# Side-chain replacements in a nanobody against ribosomal protein uL23

The target is large ribosomal subunit protein uL23 from the Terrabacteria group.

Target sequence: MNIHEIIRRPILTEKSVRGNEAGKYTFEVAPGANKLAVKQAVEGIFSVQVRKVNVINIPGRVRRRGRYTYTSARMRKAIVTLAPGQKIDLESLT

Starting nanobody, numbered sequentially rather than by an antibody scheme: EVQLQASGGGLVQAGGSLRLSCAASRSVSSMINFGWYRQAPGKQRELVASINRSGNTLYPDSVKGRFAISRDNAENTVYLQMNSLKPEDTAVYYCNTFDRRFREFWGQGTQVTVSS

Computed backbone of the complex, before any changes:
């Protein structure tokens, strides 16, 4: 898998934004993206050194909307920990 | 979308220098980054330099200290200065960029050949 298919978008929640202060950044990534692929993609795109990557599959969940049920979409996310003193300016992406 | 045009490749003796250019069809300041990659025959494409919007750069150890990426917003051009070239630097060099929606755009390659 090459780097232009790896990073889909930043995930900006209250929890993930709190992590940014500790040098941790969360992204939705392509299905099947591994830690090395994510590390290389983040380093290439943002010109930062990546110390650690954790990848997480979020399974689809059965949800209810009134009397209807459906399965929410699956997602793969990555939590990227940068080397000390490194940061990503996510505000420039909005 | 953006179109990228890479140029400046050629044949050079070991120890020599070359400067590659990557002209962009849109303002370079509207992109989130620019990168230079290279691919030698039979090998995977690898990053050799990147620059983000803030001007921060990243280089792999194989080229650190020898290659320098820079950007000229007025000319809508990104450069790769390559010094102290070695035969192992022989490859096709490509520039790329990402927009704010993470769409990736690549230039055509330019051949760099370093003779011993």
């Amino acid at each position: 898998m090459n780097i232009h298919e790896i990073i889909r978008r930043p995930i900006l929640t209250e929890k993930s934004v709190r992590g940014n202060e500790a040098g941790k950044y969360t992204f939705e990534v392509a299905p099947g993206a591994n830690k090395l692929a994510v590390k290389q993609a983040v380093e290439g795109i943002f010109s930062v050194q990546v110390r650690k990557v954790n990848v997480i599959n979020i399974p689809g969940r059965v949800r209810r909307r009134g009397r209807y049920t459906y399965t929410s979409a699956r997602m793969r996310k990555a939590i990227v920990t940068l080397a000390p003193g490194q940061k990503i300016d996510l505000e420039s992406l909005t | 979308e953006v179109q990228l045009q890479a140029s400046g490749g050629g044949l050079v003796q070991a120890g020599g220098s070359l400067r590659l250019s990557c002209a962009a069809s849109r303002s370079v300041s509207s992109m989130i980054n620019f990168g230079w990659y290279r691919q030698a025959p039979g090998k995977q494409r690898e990053l050799v330099a990147s620059i983000n919007r803030s001007g921060n750069t990243l280089y792999p150890d194989s080229v650190k200290g020898r290659f320098a990426i820079s950007r000229d917003n007025a000319e809508n051009t990104v450069y790769l200065q390559m010094n102290s070239l070695k035969p192992e630097d022989t490859a096709v060099y490509y520039c790329n960029t990402f927009d704010r929606r993470f769409r990736e755009f690549w230039g055509q390659g330019t051949q760099v050949t370093v003779s011993s």

All structures and binding changes described here come from a computational model, not from measurement.

## p.Ser54Arg

The replacement p.Ser54Arg appears beneficial to predicted binding. The CDR2 serine has no steady partner, whereas the longer arginine reaches target Asp89. A positive side chain beside this carboxylate plausibly explains the gain, and the variant becomes the working design.

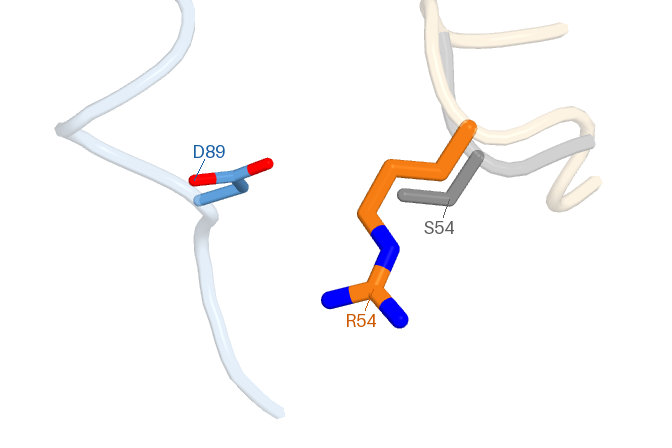
The p.Ser54Arg site beside target Asp89, with the old side chain in gray, the new one in orange and the target residue in blue. In every panel, a dashed line is a polar contact in that particular model; the discussion ignores those that don't recur across predictions.

## p.Ser50Gly

All told, the p.Ser50Gly variant is predicted to bind about as well as the working design. In CDR2, Ser50 rests against target Gly44 and hydrogen-bonds to target Ser47, which glycine only grazes. The pose shifts, and new contacts, including a salt bridge from binder Arg53 to target Asp89, may offset the losses. Ser50 stays.

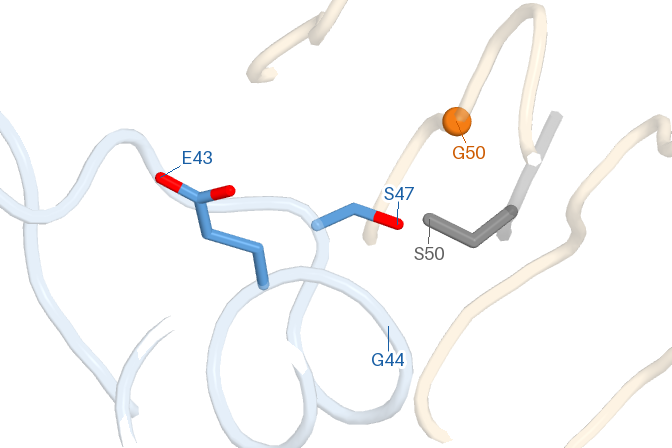
The p.Ser50Gly site with target Glu43, Gly44 and Ser47.

## p.Phe98Arg and p.Arg100Gln

In simulations of the complex, the variant combining p.Phe98Arg and p.Arg100Gln is predicted to bind far less favorably than the working design. Within CDR3, residue 98 still lies against target Ile45 and residue 100 still skims target Ser92 and Leu93, but binder Ile32 loses its contact with Ile45. A charge beside that nonpolar side chain may be costly, although neither replacement is tested alone. Both are dropped.

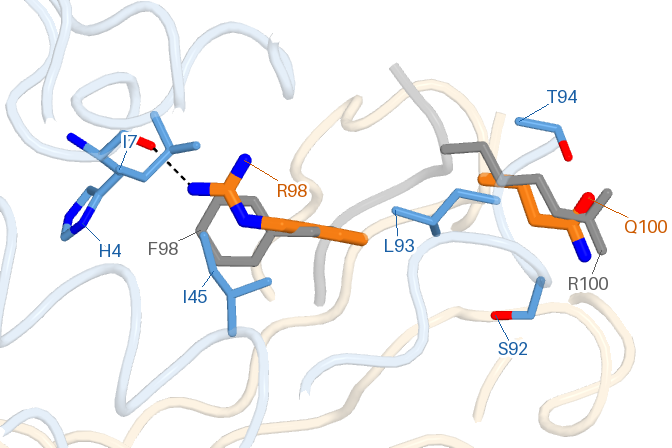
The p.Phe98Arg and p.Arg100Gln sites with target His4, Ile7, Ile45 and Ser92 to Thr94.

## p.Phe102Leu

The replacement p.Phe102Leu appears to improve predicted binding. The CDR3 phenylalanine spreads across target Ile7 to Pro10, Ile45, Phe46 and Leu93, while leucine keeps only Leu93. Binder Arg100 gains packing and a main-chain hydrogen bond with target Thr94, though some contacts elsewhere lapse. The smaller residue may let the loop settle against the target's C-terminus. Leu102 is carried forward.

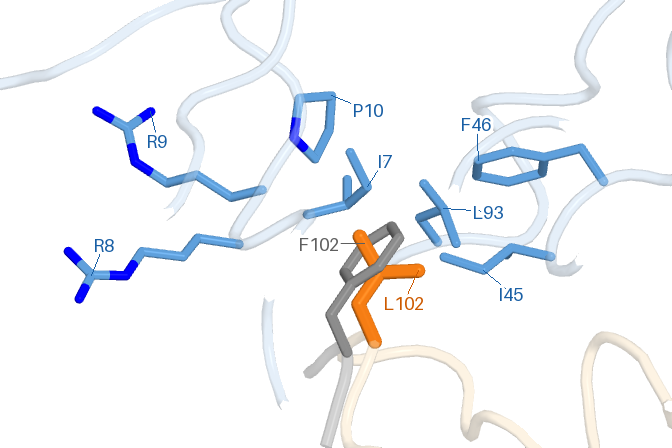
The p.Phe102Leu site with target Ile7 to Pro10, Ile45, Phe46 and Leu93.

## p.Asn56Thr and p.Leu102Ile

Overall, the variant with p.Asn56Thr and p.Leu102Ile is expected to bind more weakly. Residue 56 in CDR2 remains peripheral, and Ile102 adds contacts with target His4 and Ile45, but binder Ile51 loses its backbone hydrogen bond to target Ser47. Isoleucine branches closer to the backbone and may seat CDR3 differently, though the two effects cannot be separated. Neither replacement is kept.

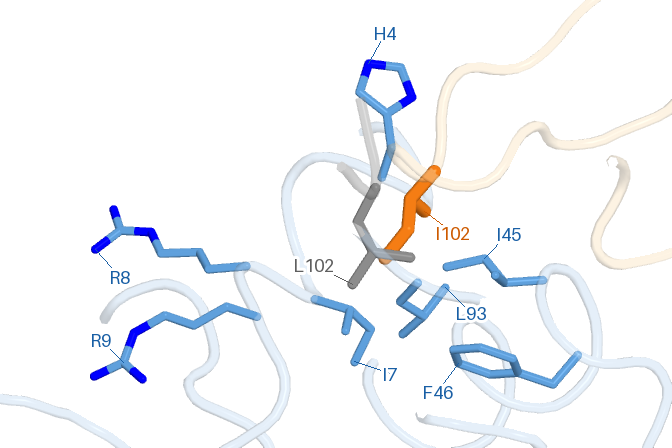
The p.Leu102Ile site with target residues including His4, Ile45 and Leu93.

## p.Asn52Leu and p.Leu102Phe

In the modelled complex, the variant with p.Asn52Leu and p.Leu102Phe binds far less favorably than the working design. In CDR2, Asn52 lies against target Ser47 and hydrogen-bonds to the backbone of target Phe46, a bond that leucine's side chain cannot make. The second replacement undoes an earlier gain. Both may contribute, but no reliable pose emerges to show how, and both are discarded.

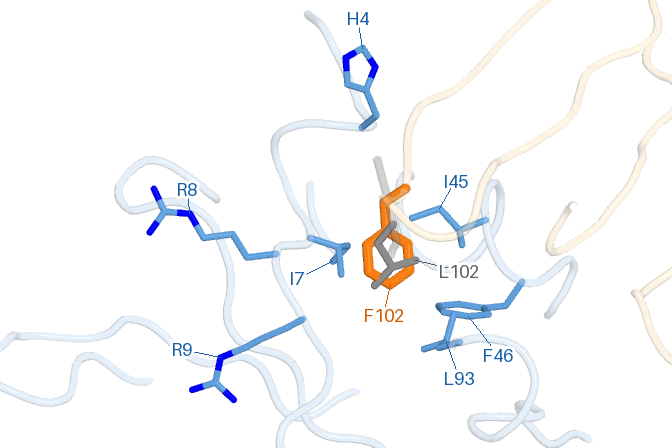
The p.Leu102Phe site with target residues including Ile7, Ile45, Phe46 and Leu93.

## p.Arg53Gln and p.Arg101Gln

Together, p.Arg53Gln and p.Arg101Gln appear strongly detrimental to computed binding. Arg53 in CDR2 only brushes target Ser92, as Arg101 in CDR3 does target Arg8 and Thr94, and the glutamines are similarly marginal. Binder Arg54 now lies near the like charge of target Lys87, but the contacts do not adequately explain so large a loss. Both arginines remain.

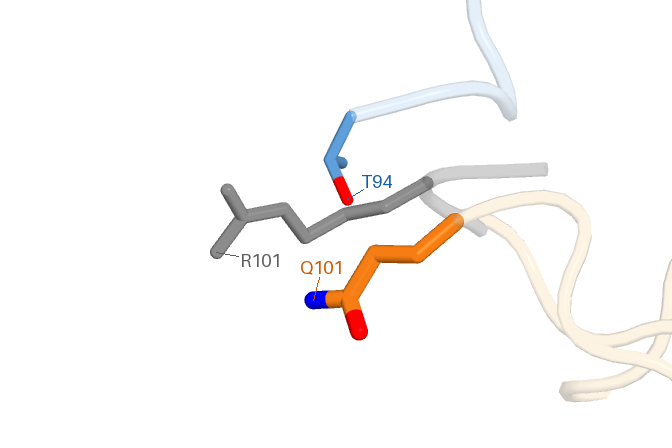
The p.Arg101Gln site with target Thr94.

## p.Glu104Gly

On balance, the p.Glu104Gly variant is predicted to bind much as before. This CDR3 glutamate makes only glancing contact with target His4 and Glu5, and glycine still grazes His4. The side chain probably contributes little here, and the working design is unchanged.

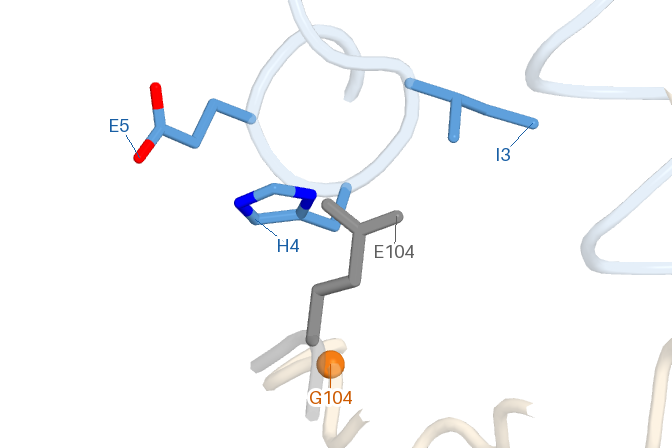
The p.Glu104Gly site with target Ile3, His4 and Glu5.

## p.Leu58Trp

In simulations, the p.Leu58Trp variant is predicted to bind less favorably than the working design. Both side chains at this CDR2 position lie against target Glu43 and Ser47, and binder Ser50 even gains a hydrogen bond to the Glu43 backbone. The contacts leave the loss unexplained, although the bulky indole may fit awkwardly. Tryptophan is not adopted.

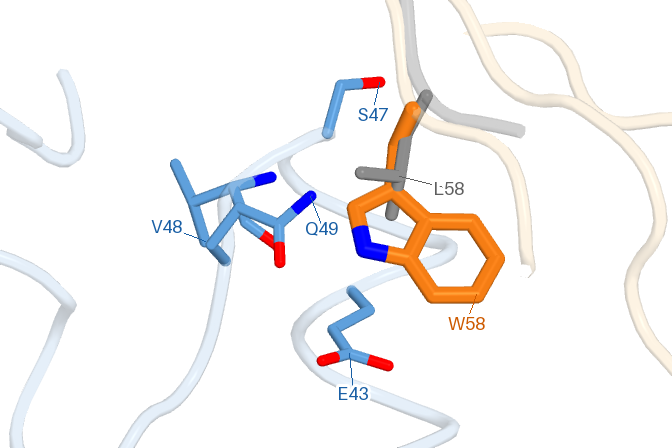
The p.Leu58Trp site with target Glu43 and Ser47 to Gln49.

## p.Arg54Tyr

The replacement p.Arg54Tyr appears detrimental to predicted binding. In the working design, Arg54 forms a salt bridge with target Asp89. Tyrosine lies against target Lys87 and Asp89 but offers no complementary charge. Among other rearrangements, the bond from binder Ile51 to target Ser47 disappears, so the cost may extend beyond the ion pair. Arg54 is retained.

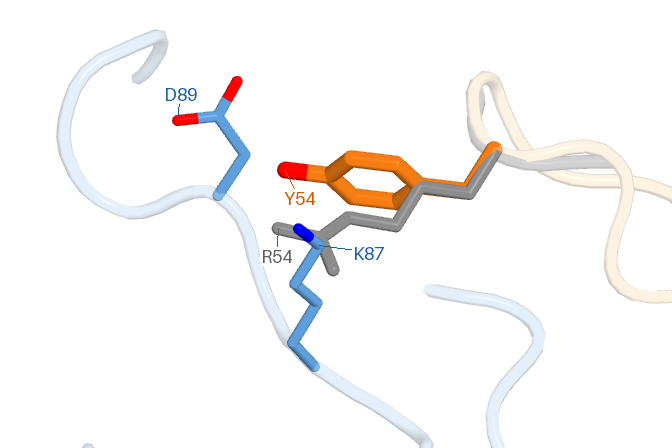
The p.Arg54Tyr site with target Lys87 and Asp89, the old binder laid onto the new pose.

## p.Leu58Phe and p.Phe98His

All told, the variant with p.Leu58Phe and p.Phe98His is predicted to bind more strongly. Phe58 keeps target Glu43 and Ser47 as partners and adds Gln49, while His98 preserves the contact with target Ile45. Binder framework residue Leu47 gains packing against target Gln40 and Glu43 and a backbone hydrogen bond to Gln40. Broader coverage of this helix may outweigh a lost hydrogen bond from binder Asn33 to target Gly44. Neither replacement can be credited alone, and both enter the working design.

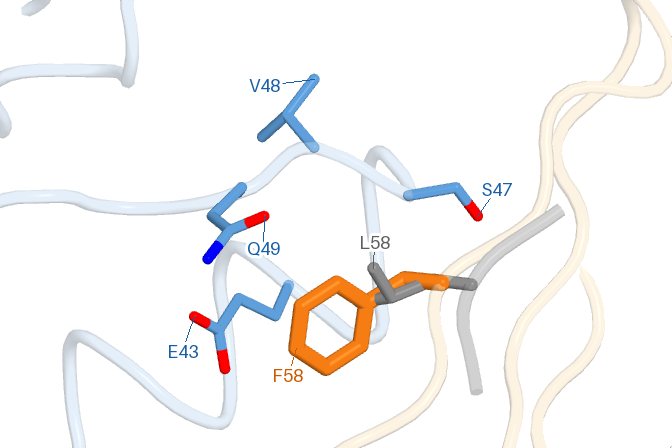
The p.Leu58Phe site with target Glu43 and Ser47 to Gln49.

## p.Asn56Arg

In the computed complex, the p.Asn56Arg variant binds about as favorably as the working design. Asparagine scarcely reaches target Ser47, whereas arginine forms hydrogen bonds with it. At the interface rim, such bonds may merely repay the cost of displacing water and ordering a flexible side chain. Asn56 stays.

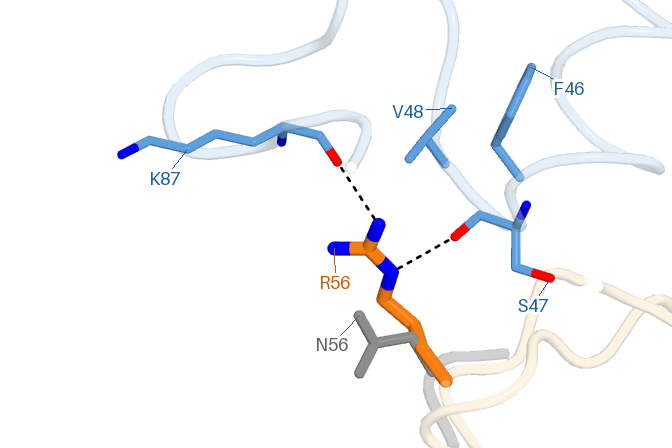
The p.Asn56Arg site with target Phe46 to Val48 and Lys87.

## p.Asn33Leu

The replacement p.Asn33Leu appears severely detrimental to modelled binding. Asn33 in CDR1 sits against target Ile45 and hydrogen-bonds to its backbone. Leucine is similar in size but lacks the amide, and could leave that backbone without a polar partner. This remains an inference because the variant has no dependable pose. Asn33 is kept.

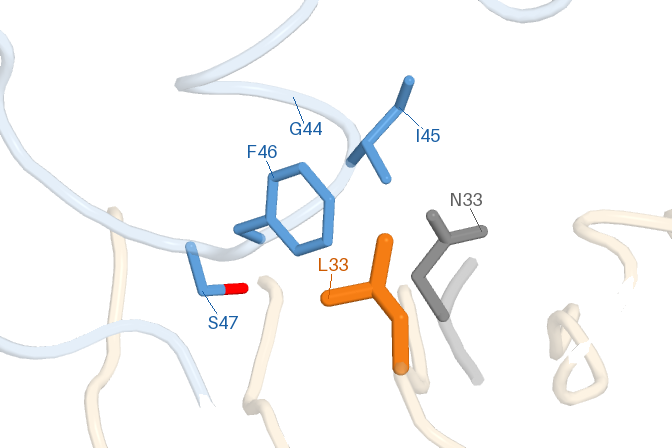
The p.Asn33Leu site with target Gly44 to Ser47.

## p.Leu102Phe

Overall, the p.Leu102Phe variant is expected to bind more weakly. The ring regains target Ile7, Pro10, Ile45 and Phe46, but binder Arg100 loses its main-chain hydrogen bond with target Thr94. This mirrors the earlier exchange in the opposite direction and suggests that loop placement matters more here than extra packing. Leu102 remains.

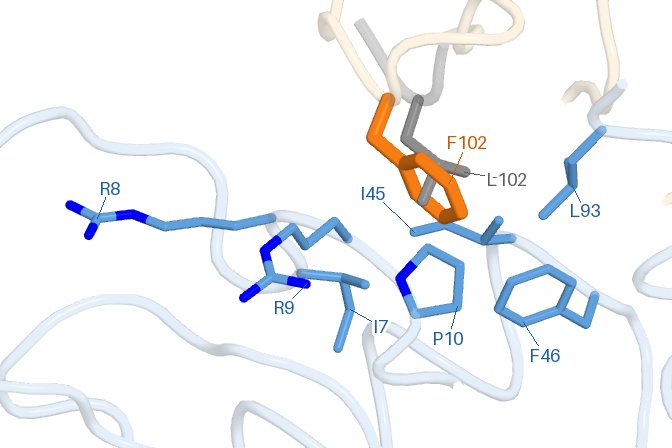
The p.Leu102Phe site with target Ile7 to Pro10, Ile45, Phe46 and Leu93.

## p.Asn56Asp

The replacement p.Asn56Asp appears inconsequential for predicted binding. Either residue only skims target Ser47. The salt bridge from binder Arg54 to target Asp89 is lost without evident penalty, which cautions against attributing the value of Arg54 to that bond alone. The working design keeps Asn56.

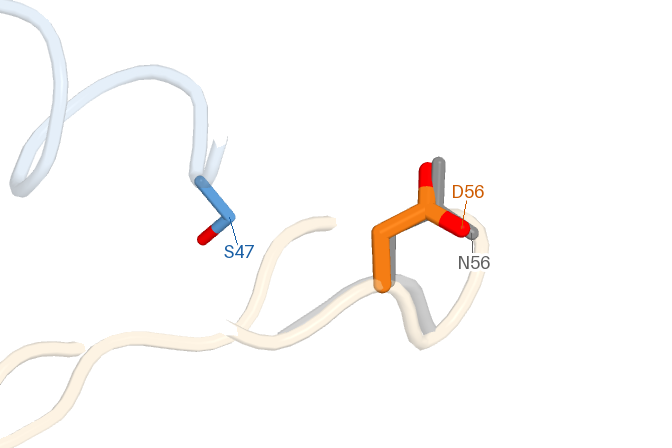
The p.Asn56Asp site with target Ser47.

## p.Ile32Met

In simulations, the p.Ile32Met variant is predicted to bind about as favorably as the working design. Methionine preserves the nonpolar CDR1 contact with target Leu93 and extends to Ser92. Either hydrophobic side chain seems to serve, and Ile32 stays.

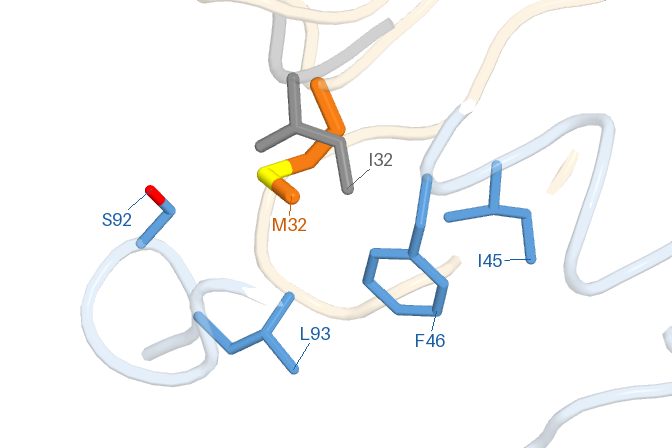
The p.Ile32Met site with target Ile45, Phe46, Ser92 and Leu93.

## The final design and the target's preferences

The best design overall carries p.Ser54Arg, p.Leu58Phe, p.Phe98His and p.Phe102Leu. It is predicted to bind far better than the starting nanobody, with a confidently modelled interface.

Final sequence: EVQLQASGGGLVQAGGSLRLSCAASRSVSSMINFGWYRQAPGKQRELVASINRRGNTFYPDSVKGRFAISRDNAENTVYLQMNSLKPEDTAVYYCNTHDRRLREFWGQGTQVTVSS

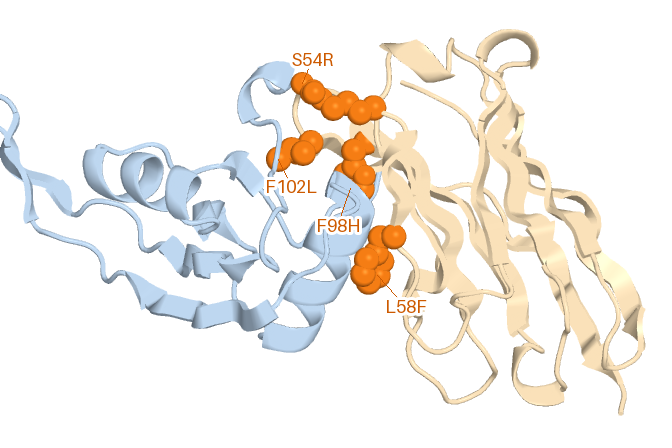
The whole final complex, with the target in pale blue, the binder in pale orange and the side chains that differ from the start as orange spheres.

The predictions favor a binder that meets the helix end and loop at target Glu43 to Ser47 with compact polar groups. Binder Asn33 and Asn52 bond to the target backbone there, supported by Ser50 and the Ile51 main chain. Leucine is strongly disfavored at position 33, and possibly at 52, where it is tested only in a pair.

Around this center, the model prefers binder Leu102 to phenylalanine against target Leu93, with the binder's Arg100 backbone bonded to target Thr94. At binder position 54, near target Asp89, it prefers arginine to serine or tyrosine. Binder Phe58 and His98 are favored as a pair, resting on target Glu43 and Ile45 respectively. Binder positions 32, 50, 56 and 104 tolerate the single replacements tried, without gain.

The predictions argue against tryptophan at 58, against combining Arg98 with Gln100, and against replacing both Arg53 and Arg101 with glutamine. Throughout, a side chain that touches more of the target is not necessarily one that improves predicted binding.